The target is Immunity protein 51 from Actinomycetes.

Target sequence: MFFEPDGASPVGFHGRDGSGFGETWSPLRLGIDQWQHAPVFPLRLIEPTPGKYSLLLEAGTTRVDDVIENLGHEPNGYFWEGVAQVLVGTEAPALEGRFSYDPEGGMFCAYGKDRGALEELGTLMATVATDADRARRLVATAEANGFEFDD

Starting nanobody, numbered sequentially along the chain: EVQLVESGGGLVKPGGSLRLSCAASGRTSGIYAMAWFRQAPGKEREFVSAINFFGGAKYADSVKGRFTISRDNAKNSLYLQMNSLRAEDTAVYYCAARYRLSGGIGEEAYQYWGQGTLVTVSS

The two are predicted to dock like this:
């Protein structure tokens, strides 16, 4: 699926280099308004059909993968689904029930019609995916409560 | 596979209190959230309150501040403390449970249901 690769320069999604076109990009020319983009790297938000959204995280792409492995877990899509559940359950209960999960070994996925809820989840998950101490604390909290990661 | 049994319903005067209980048995290890729904005569079943595995709770606006949901994961039990009861709280109260990967807010998200316990608030 087509992704916005340049969240770092939220540039208004220039065709990346503007090479052939020379203008700041109009979403209408590319139809990009129909495709929502990731709120924070490494998570990506896509709109595979109008009004339906998916929040994605590819396994093996985070700065905390080695921390997760050192804690005795596999940093796969099932692990990150567990992270999402802990975040919603302990930090963002207002998100409960506003999307569904469909993880696989290679990819975390949450999906639904509520774009705002998925954006908020993505922001929270990114804080775990980029901060080793936060990842350690989240796993510790989950395990102290008897939560089992499905990795 | 999961069985839910409610108790604690009864007749109470307006302004009174009741505590409902729900015992879960069977394959309870996959249950992530539990909830109370209620159905008054001639009305559709409506959400009352839910609590997730970590204790995060939600309430319908009509009961917020009067009802308190809690759960005991070790005993697989769900509770609803109902205070300041009103005539409009009269209903059959249902315990419900949903598995971890299920989405949605309404009753369609819940796979297991009890038989209900009647609460009557009347002078």
């Amino acid at each position: 699926m087509f992704f916005e690769p340049d969240g770092a320069s939220p540039v208004g999604f220039h065709g990346r280099d503007g090479s052939g076109f020379g203008e700041t990009w109009s979403p209408l020319r590319l139809g990009i308004d129909q495709w929502q983009h990731a709120p924070v790297f490494p998570l990506r938000l896509i709109e595979p059909t109008p009004g339906k959204y998916s929040l994605l995280l590819e396994a093996g792409t985070t700065r905390v993968d080695d921390v997760i492995e050192n804690l005795g877990h596999e940093p796969n899509g099932y692990f990150w689904e567990g992270v999402a559940q802990v975040l919603v359950g302990t930090e963002a209960p207002a998100l409960e029930g506003r999307f569904s999960y469909d993880p696989e070994g290679g990819m975390f996925c949450a999906y639904g019609k509520d774009r705002g809820a998925l954006e908020e989840l993505g922001t929270l998950m990114a804080t775990v995916a980029t901060d080793a101490d936060r990842a350690r604390r989240l796993v510790a909290t989950a395990e102290a409560n008897g939560f089992e990661f499905d990795d | 596979e999961v069985q839910l049994v409610e108790s604690g319903g009864g007749l109470v005067k307006p302004g009174g209190s009741l505590r409902l209980s729900c015992a879960a048995s069977g394959r309870t290890s996959g249950i992530y959230a539990m909830a109370w729904f209620r159905q008054a005569p001639g009305k559709e079943r409506e959400f009352v309150s839910a609590i997730n595995f970590f204790g995060g709770a939600k309430y319908a606006d009509s009961v917020k501040g009067r009802f308190t949901i809690s759960r005991d994961n070790a005993k697989n039990s769900l509770y609803l403390q109902m205070n300041s009861l009103r005539a409009e709280d009269t209903a059959v109260y249902y315990c419900a449970a949903r598995y971890r990967l299920s989405g949605g807010i309404g009753e369609e998200a819940y796979q297991y249901w009890g038989q209900g316990t009647l609460v009557t608030v009347s002078s």

All structures and binding effects described here are inferred by computation, not measured.

The first trial, Y32->P in the nanobody's CDR1, ranks worse than the starting design, which remains the parent. Proline removes an aromatic ring and a hydroxyl and restricts the loop's backbone. Neither version can be placed reliably on the target, however, so the loss cannot be traced to a contact.

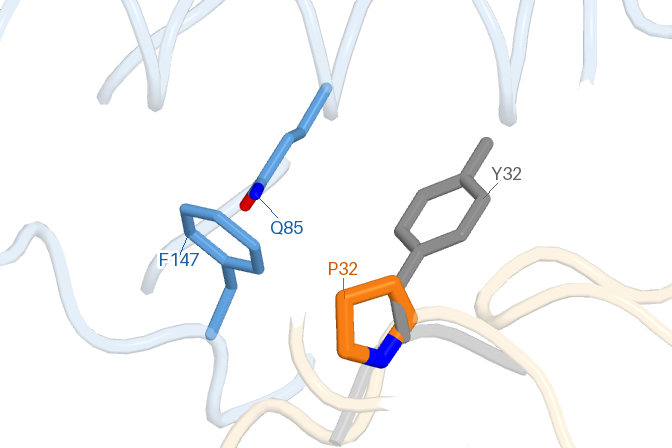
Y32->P near target Q85 and F147, with the old binder laid onto the new pose, the old side chain gray, the new one orange and target residues blue. Here and below, any dashes link polar atoms that lie close in one sampled model; the text counts only contacts that most of the models share.

In CDR2, F54->Y is predicted to diminish binding. The swap adds only a hydroxyl, a group that is costly to bury without a hydrogen-bond partner. With the pose uncertain before and after, that explanation is only a possibility.

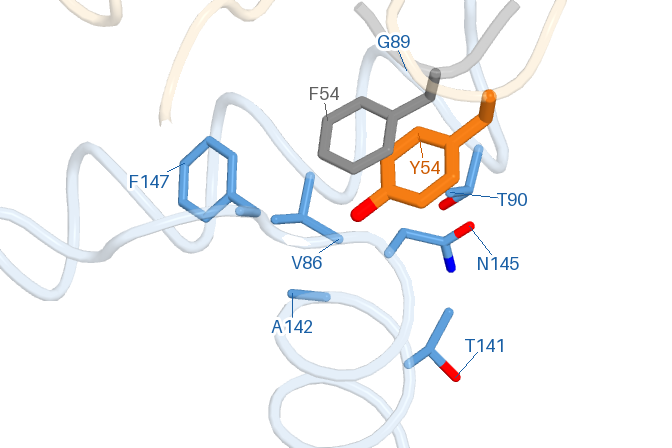
F54->Y among target V86, G89, T90, T141, A142, N145 and F147.

K58->H, also in CDR2, ranks about level with the parent. A flexible, positively charged side chain gives way to a shorter, mostly neutral ring, and the nanobody still has no well-defined position on the target. K58 stays.

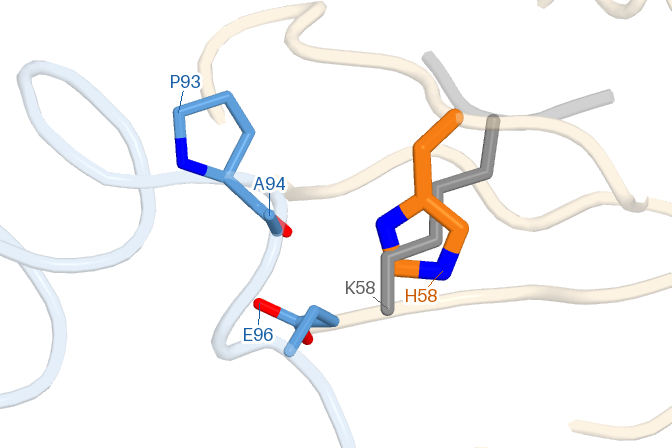
K58->H beside target P93, A94 and E96.

The CDR2 swap N52->H gives a poorer predicted binder. Histidine can donate and accept hydrogen bonds as asparagine does, but it needs more room. There is no trustworthy pose to show whether size is the problem.

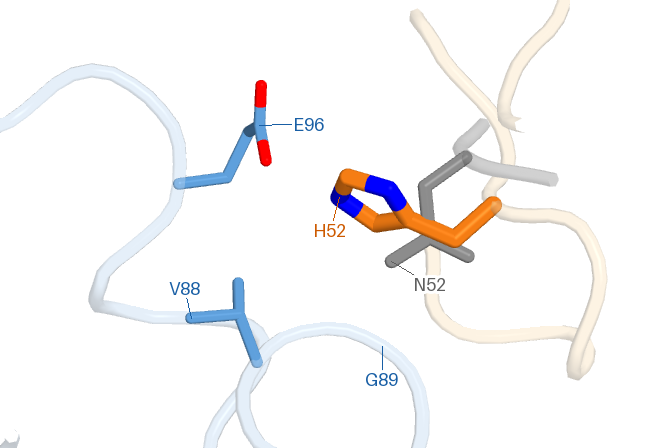
N52->H with target V88, G89 and E96.

Next door, F53->Y is a predicted loss. This CDR2 side chain remains aromatic and gains a polar tip, while the binding mode stays unresolved and offers no explanation. The starting design is still the parent.

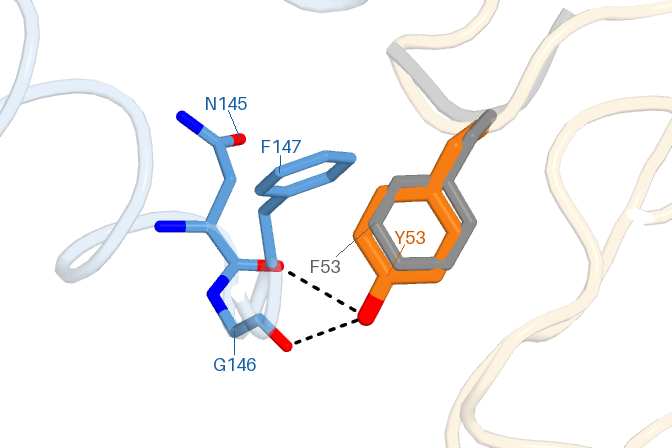
F53->Y near target N145, G146 and F147.

At the same position, F53->I is expected to make a far stronger binder, and it becomes the parent. The nanobody now takes a credible pose, with I53 lying against target F147. Since isoleucine outranks both phenylalanine and tyrosine, this spot seems to suit a compact, branched hydrophobic group better than a broad ring.

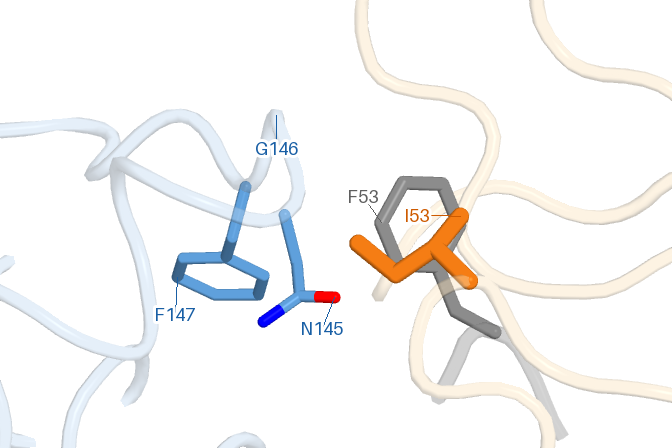
F53->I near target N145, G146 and F147.

A33->T in CDR1 brings a large predicted gain and joins I53 in the parent. Alanine has no lasting contact with the target, and threonine only grazes target E96, so the main changes lie elsewhere. Binder I53 moves from target F147 to G146, and the backbone of binder G103 forms hydrogen bonds with the backbone of target F99 and with target S100. The branched threonine may help indirectly, by settling the neighboring loops.

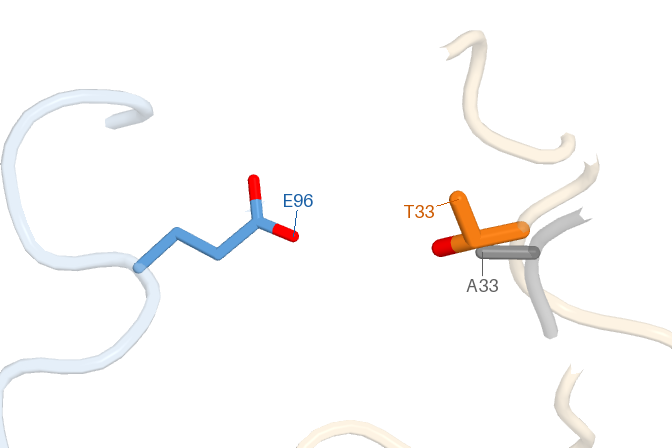
A33->T beside target E96.

In CDR3, R100->M ranks worse. The arginine forms salt bridges with target E81 and D150 and rests against target Q85. Methionine keeps the Q85 contact but has no charge to offer the acids, and binder G103 loses its hydrogen bonds too. A long side chain alone appears insufficient at this acidic patch, and R100 is retained.

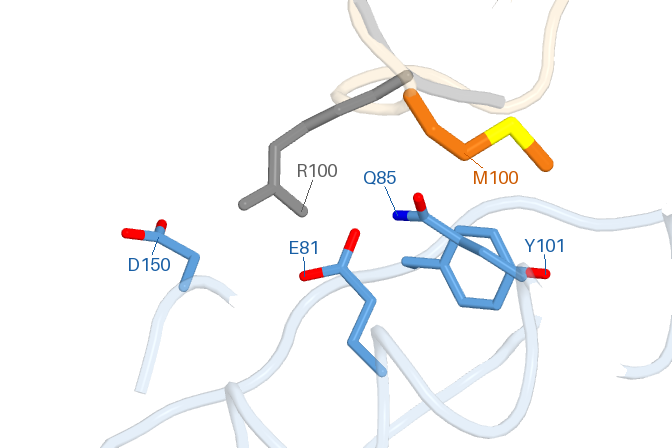
R100->M with target E81, Q85, Y101 and D150.

Predicted binding is essentially unchanged by S102->D in CDR3, so the parent keeps serine. Either side chain hydrogen-bonds to the backbone of target Y101, although with aspartate the bond from binder G103 to target S100 disappears. The site seems to tolerate a negative charge without profiting from it.

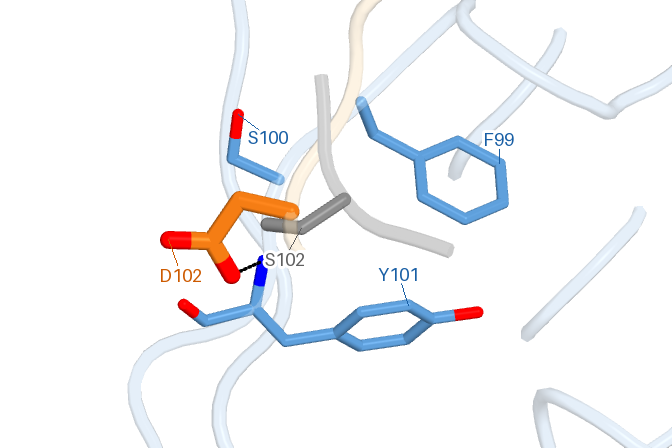
S102->D alongside target F99, S100 and Y101.

Back in CDR2, G56->V is predicted to boost binding and is carried forward with T33 and I53. Glycine makes no consistent contact, whereas valine just brushes target G89. So light a touch hardly explains the gain. Valine may also stiffen the loop or cover a little surface at the rim of the interface.

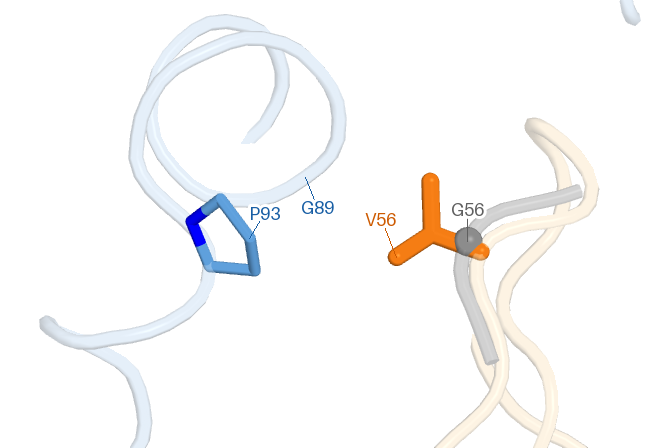
G56->V near target G89 and P93.

With L101->F in CDR3, the nanobody is expected to be a weaker binder. Leucine nestles against target Q85, V88 and E96, and its backbone hydrogen-bonds to that same Q85. Phenylalanine manages only a glancing contact with the glutamine, and binder S102 and G103 lose their bonds to target F99, S100 and Y101. The rigid ring probably fits the space poorly and disturbs the adjoining loop.

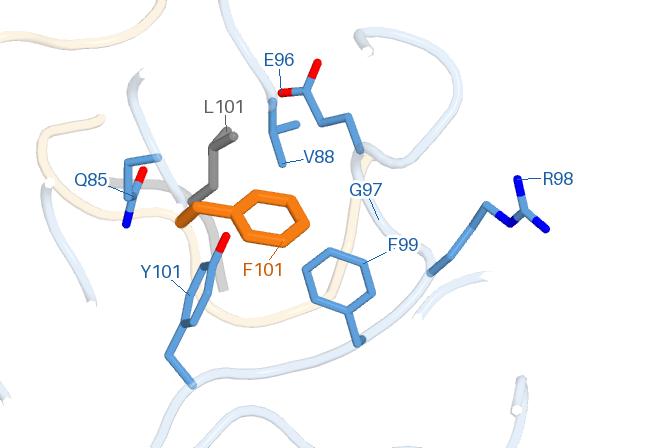
L101->F among target Q85, V88, E96, G97, R98, F99 and Y101.

Another swap there, L101->H, ranks far worse than the parent. Histidine exchanges leucine's contacts for hydrogen bonds to target E81 and D150. Binder R100 loses its salt bridge with target E81, instead packing against and hydrogen-bonding to target Q85. In CDR1, S29 loses its hydrogen bond to target E148, and Y32 no longer packs against target Q85. The polar ring may compete with arginine for the acids while vacating a site better filled by leucine, which stays.

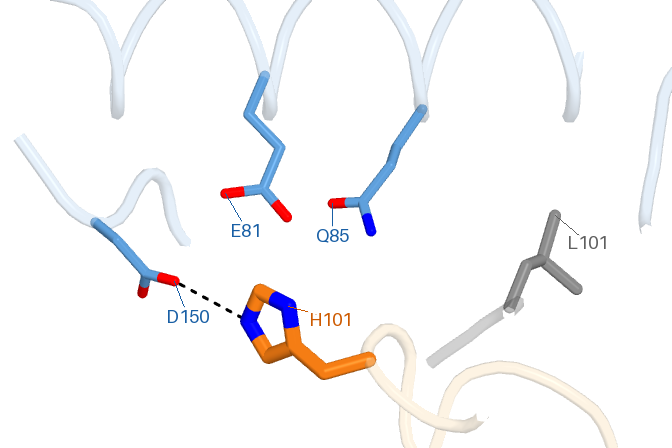
L101->H with target E81, Q85 and D150, the old binder laid onto the new pose.

G103->M, further along CDR3, produces a large predicted loss and is dropped. Glycine's backbone bonds to target F99 and S100 are replaced by a backbone bond to target E96, and the nanobody shifts position. Binder Y32 leaves target Q85 and G89 for the backbone of target E148, while binder F54 and L101 pick up target A142 and F147, respectively. Having no side chain probably lets glycine approach the target more closely than methionine can.

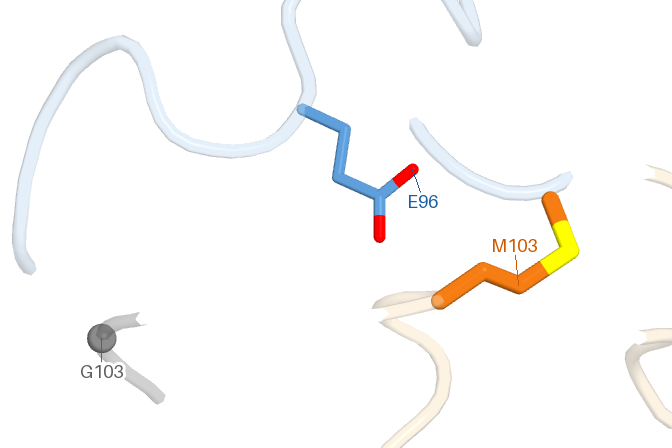
G103->M near target E96, the old binder laid onto the new pose.

The CDR3 swap I105->H makes a much poorer predicted binder. Isoleucine leans on target E96, whereas histidine sits against target G97. The salt bridge between binder K58 and target E96 is lost, as is the bond from binder S102 to the backbone of target Y101. Isoleucine, which is kept, may steady the loop and hold the glutamate where the lysine can reach it.

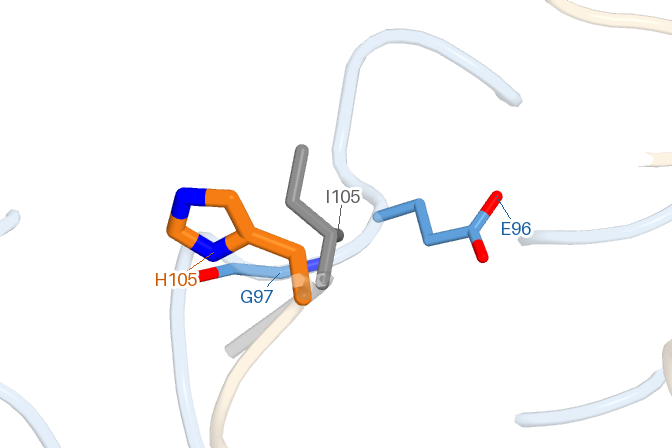
I105->H beside target E96 and G97.

Returning to CDR1, Y32->N is predicted to diminish binding sharply. In the parent, tyrosine hydrogen-bonds to the backbone of target Q85 and G89 and packs against target Q85 and F147. Asparagine scarcely reaches the latter pair, and binder S102 and G103 also lose their hydrogen bonds to the target. The position seems to need tyrosine's combination of reach, ring and polar tip, which proline also lacks. Y32 remains.

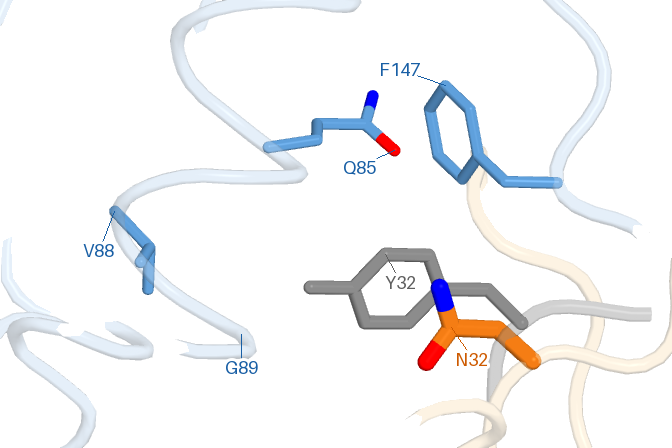
Y32->N among target Q85, V88, G89 and F147.

S102->T in CDR3 ranks about the same as the parent and is not adopted. Threonine gives up serine's bond to the backbone of target Y101 and makes no stable contact of its own, while binder G103 loses its bonds to target F99 and S100. The contacts do not explain the level result. It suggests that these bonds are dispensable, and that earlier swaps which broke them were penalized mainly for other changes.

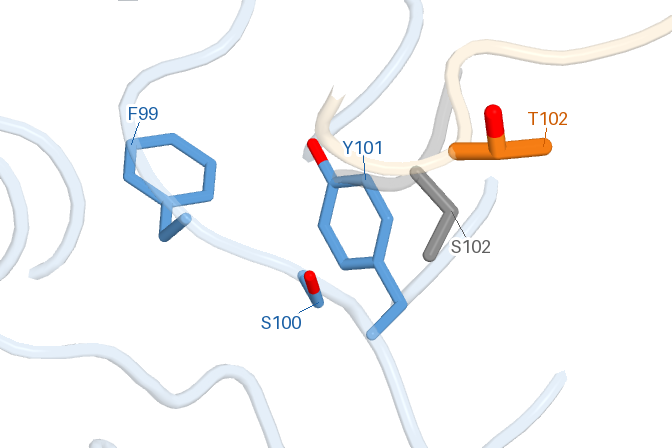
S102->T alongside target F99, S100 and Y101.

The best design overall carries A33->T/F53->I/G56->V. It has a confidently modelled interface and is expected to be a far stronger binder than the start.

Final sequence: EVQLVESGGGLVKPGGSLRLSCAASGRTSGIYTMAWFRQAPGKEREFVSAINIFGVAKYADSVKGRFTISRDNAKNSLYLQMNSLRAEDTAVYYCAARYRLSGGIGEEAYQYWGQGTLVTVSS

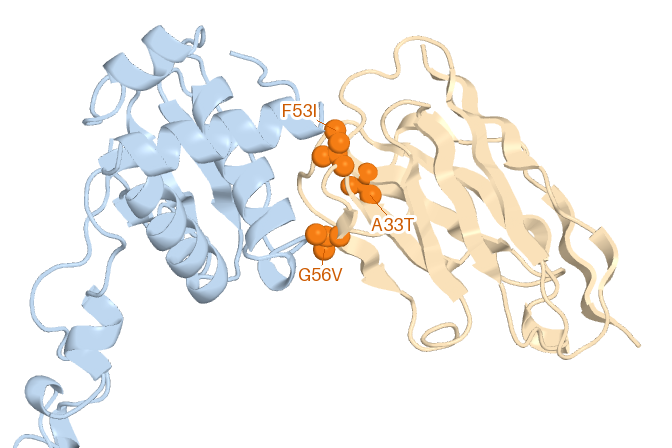
The whole final complex, with the target pale blue, the binder pale orange and the side chains from A33->T/F53->I/G56->V as orange spheres.

For this target, the predictions favor a binder that packs closely around the helical residues Q85 to T90 and meets the nearby acids with positive charge. The packing comes from a tyrosine at binder position 32, which also bonds to the helix backbone, a phenylalanine at 54 and a leucine at 101. Binder R100 pairs with target E81 and D150, and binder I105 rests against target E96 beside the salt bridge from binder K58. Small polar side chains add hydrogen bonds, from binder S29 to target E148 and from binder N52 to the backbone of target G89.

The predicted gains come from modest, branched side chains: isoleucine at binder position 53, against target N145 and G146, and threonine at 33 and valine at 56, which hardly touch the target. Binder position 103 favors glycine, while 102 accepts serine, aspartate or threonine about equally. Within the binder, the predictions argue against aromatic rings at 53, 101 and 105, added bulk at 52 and 103, a hydroxyl on F54, and removing either the ring of Y32 or the charge of R100.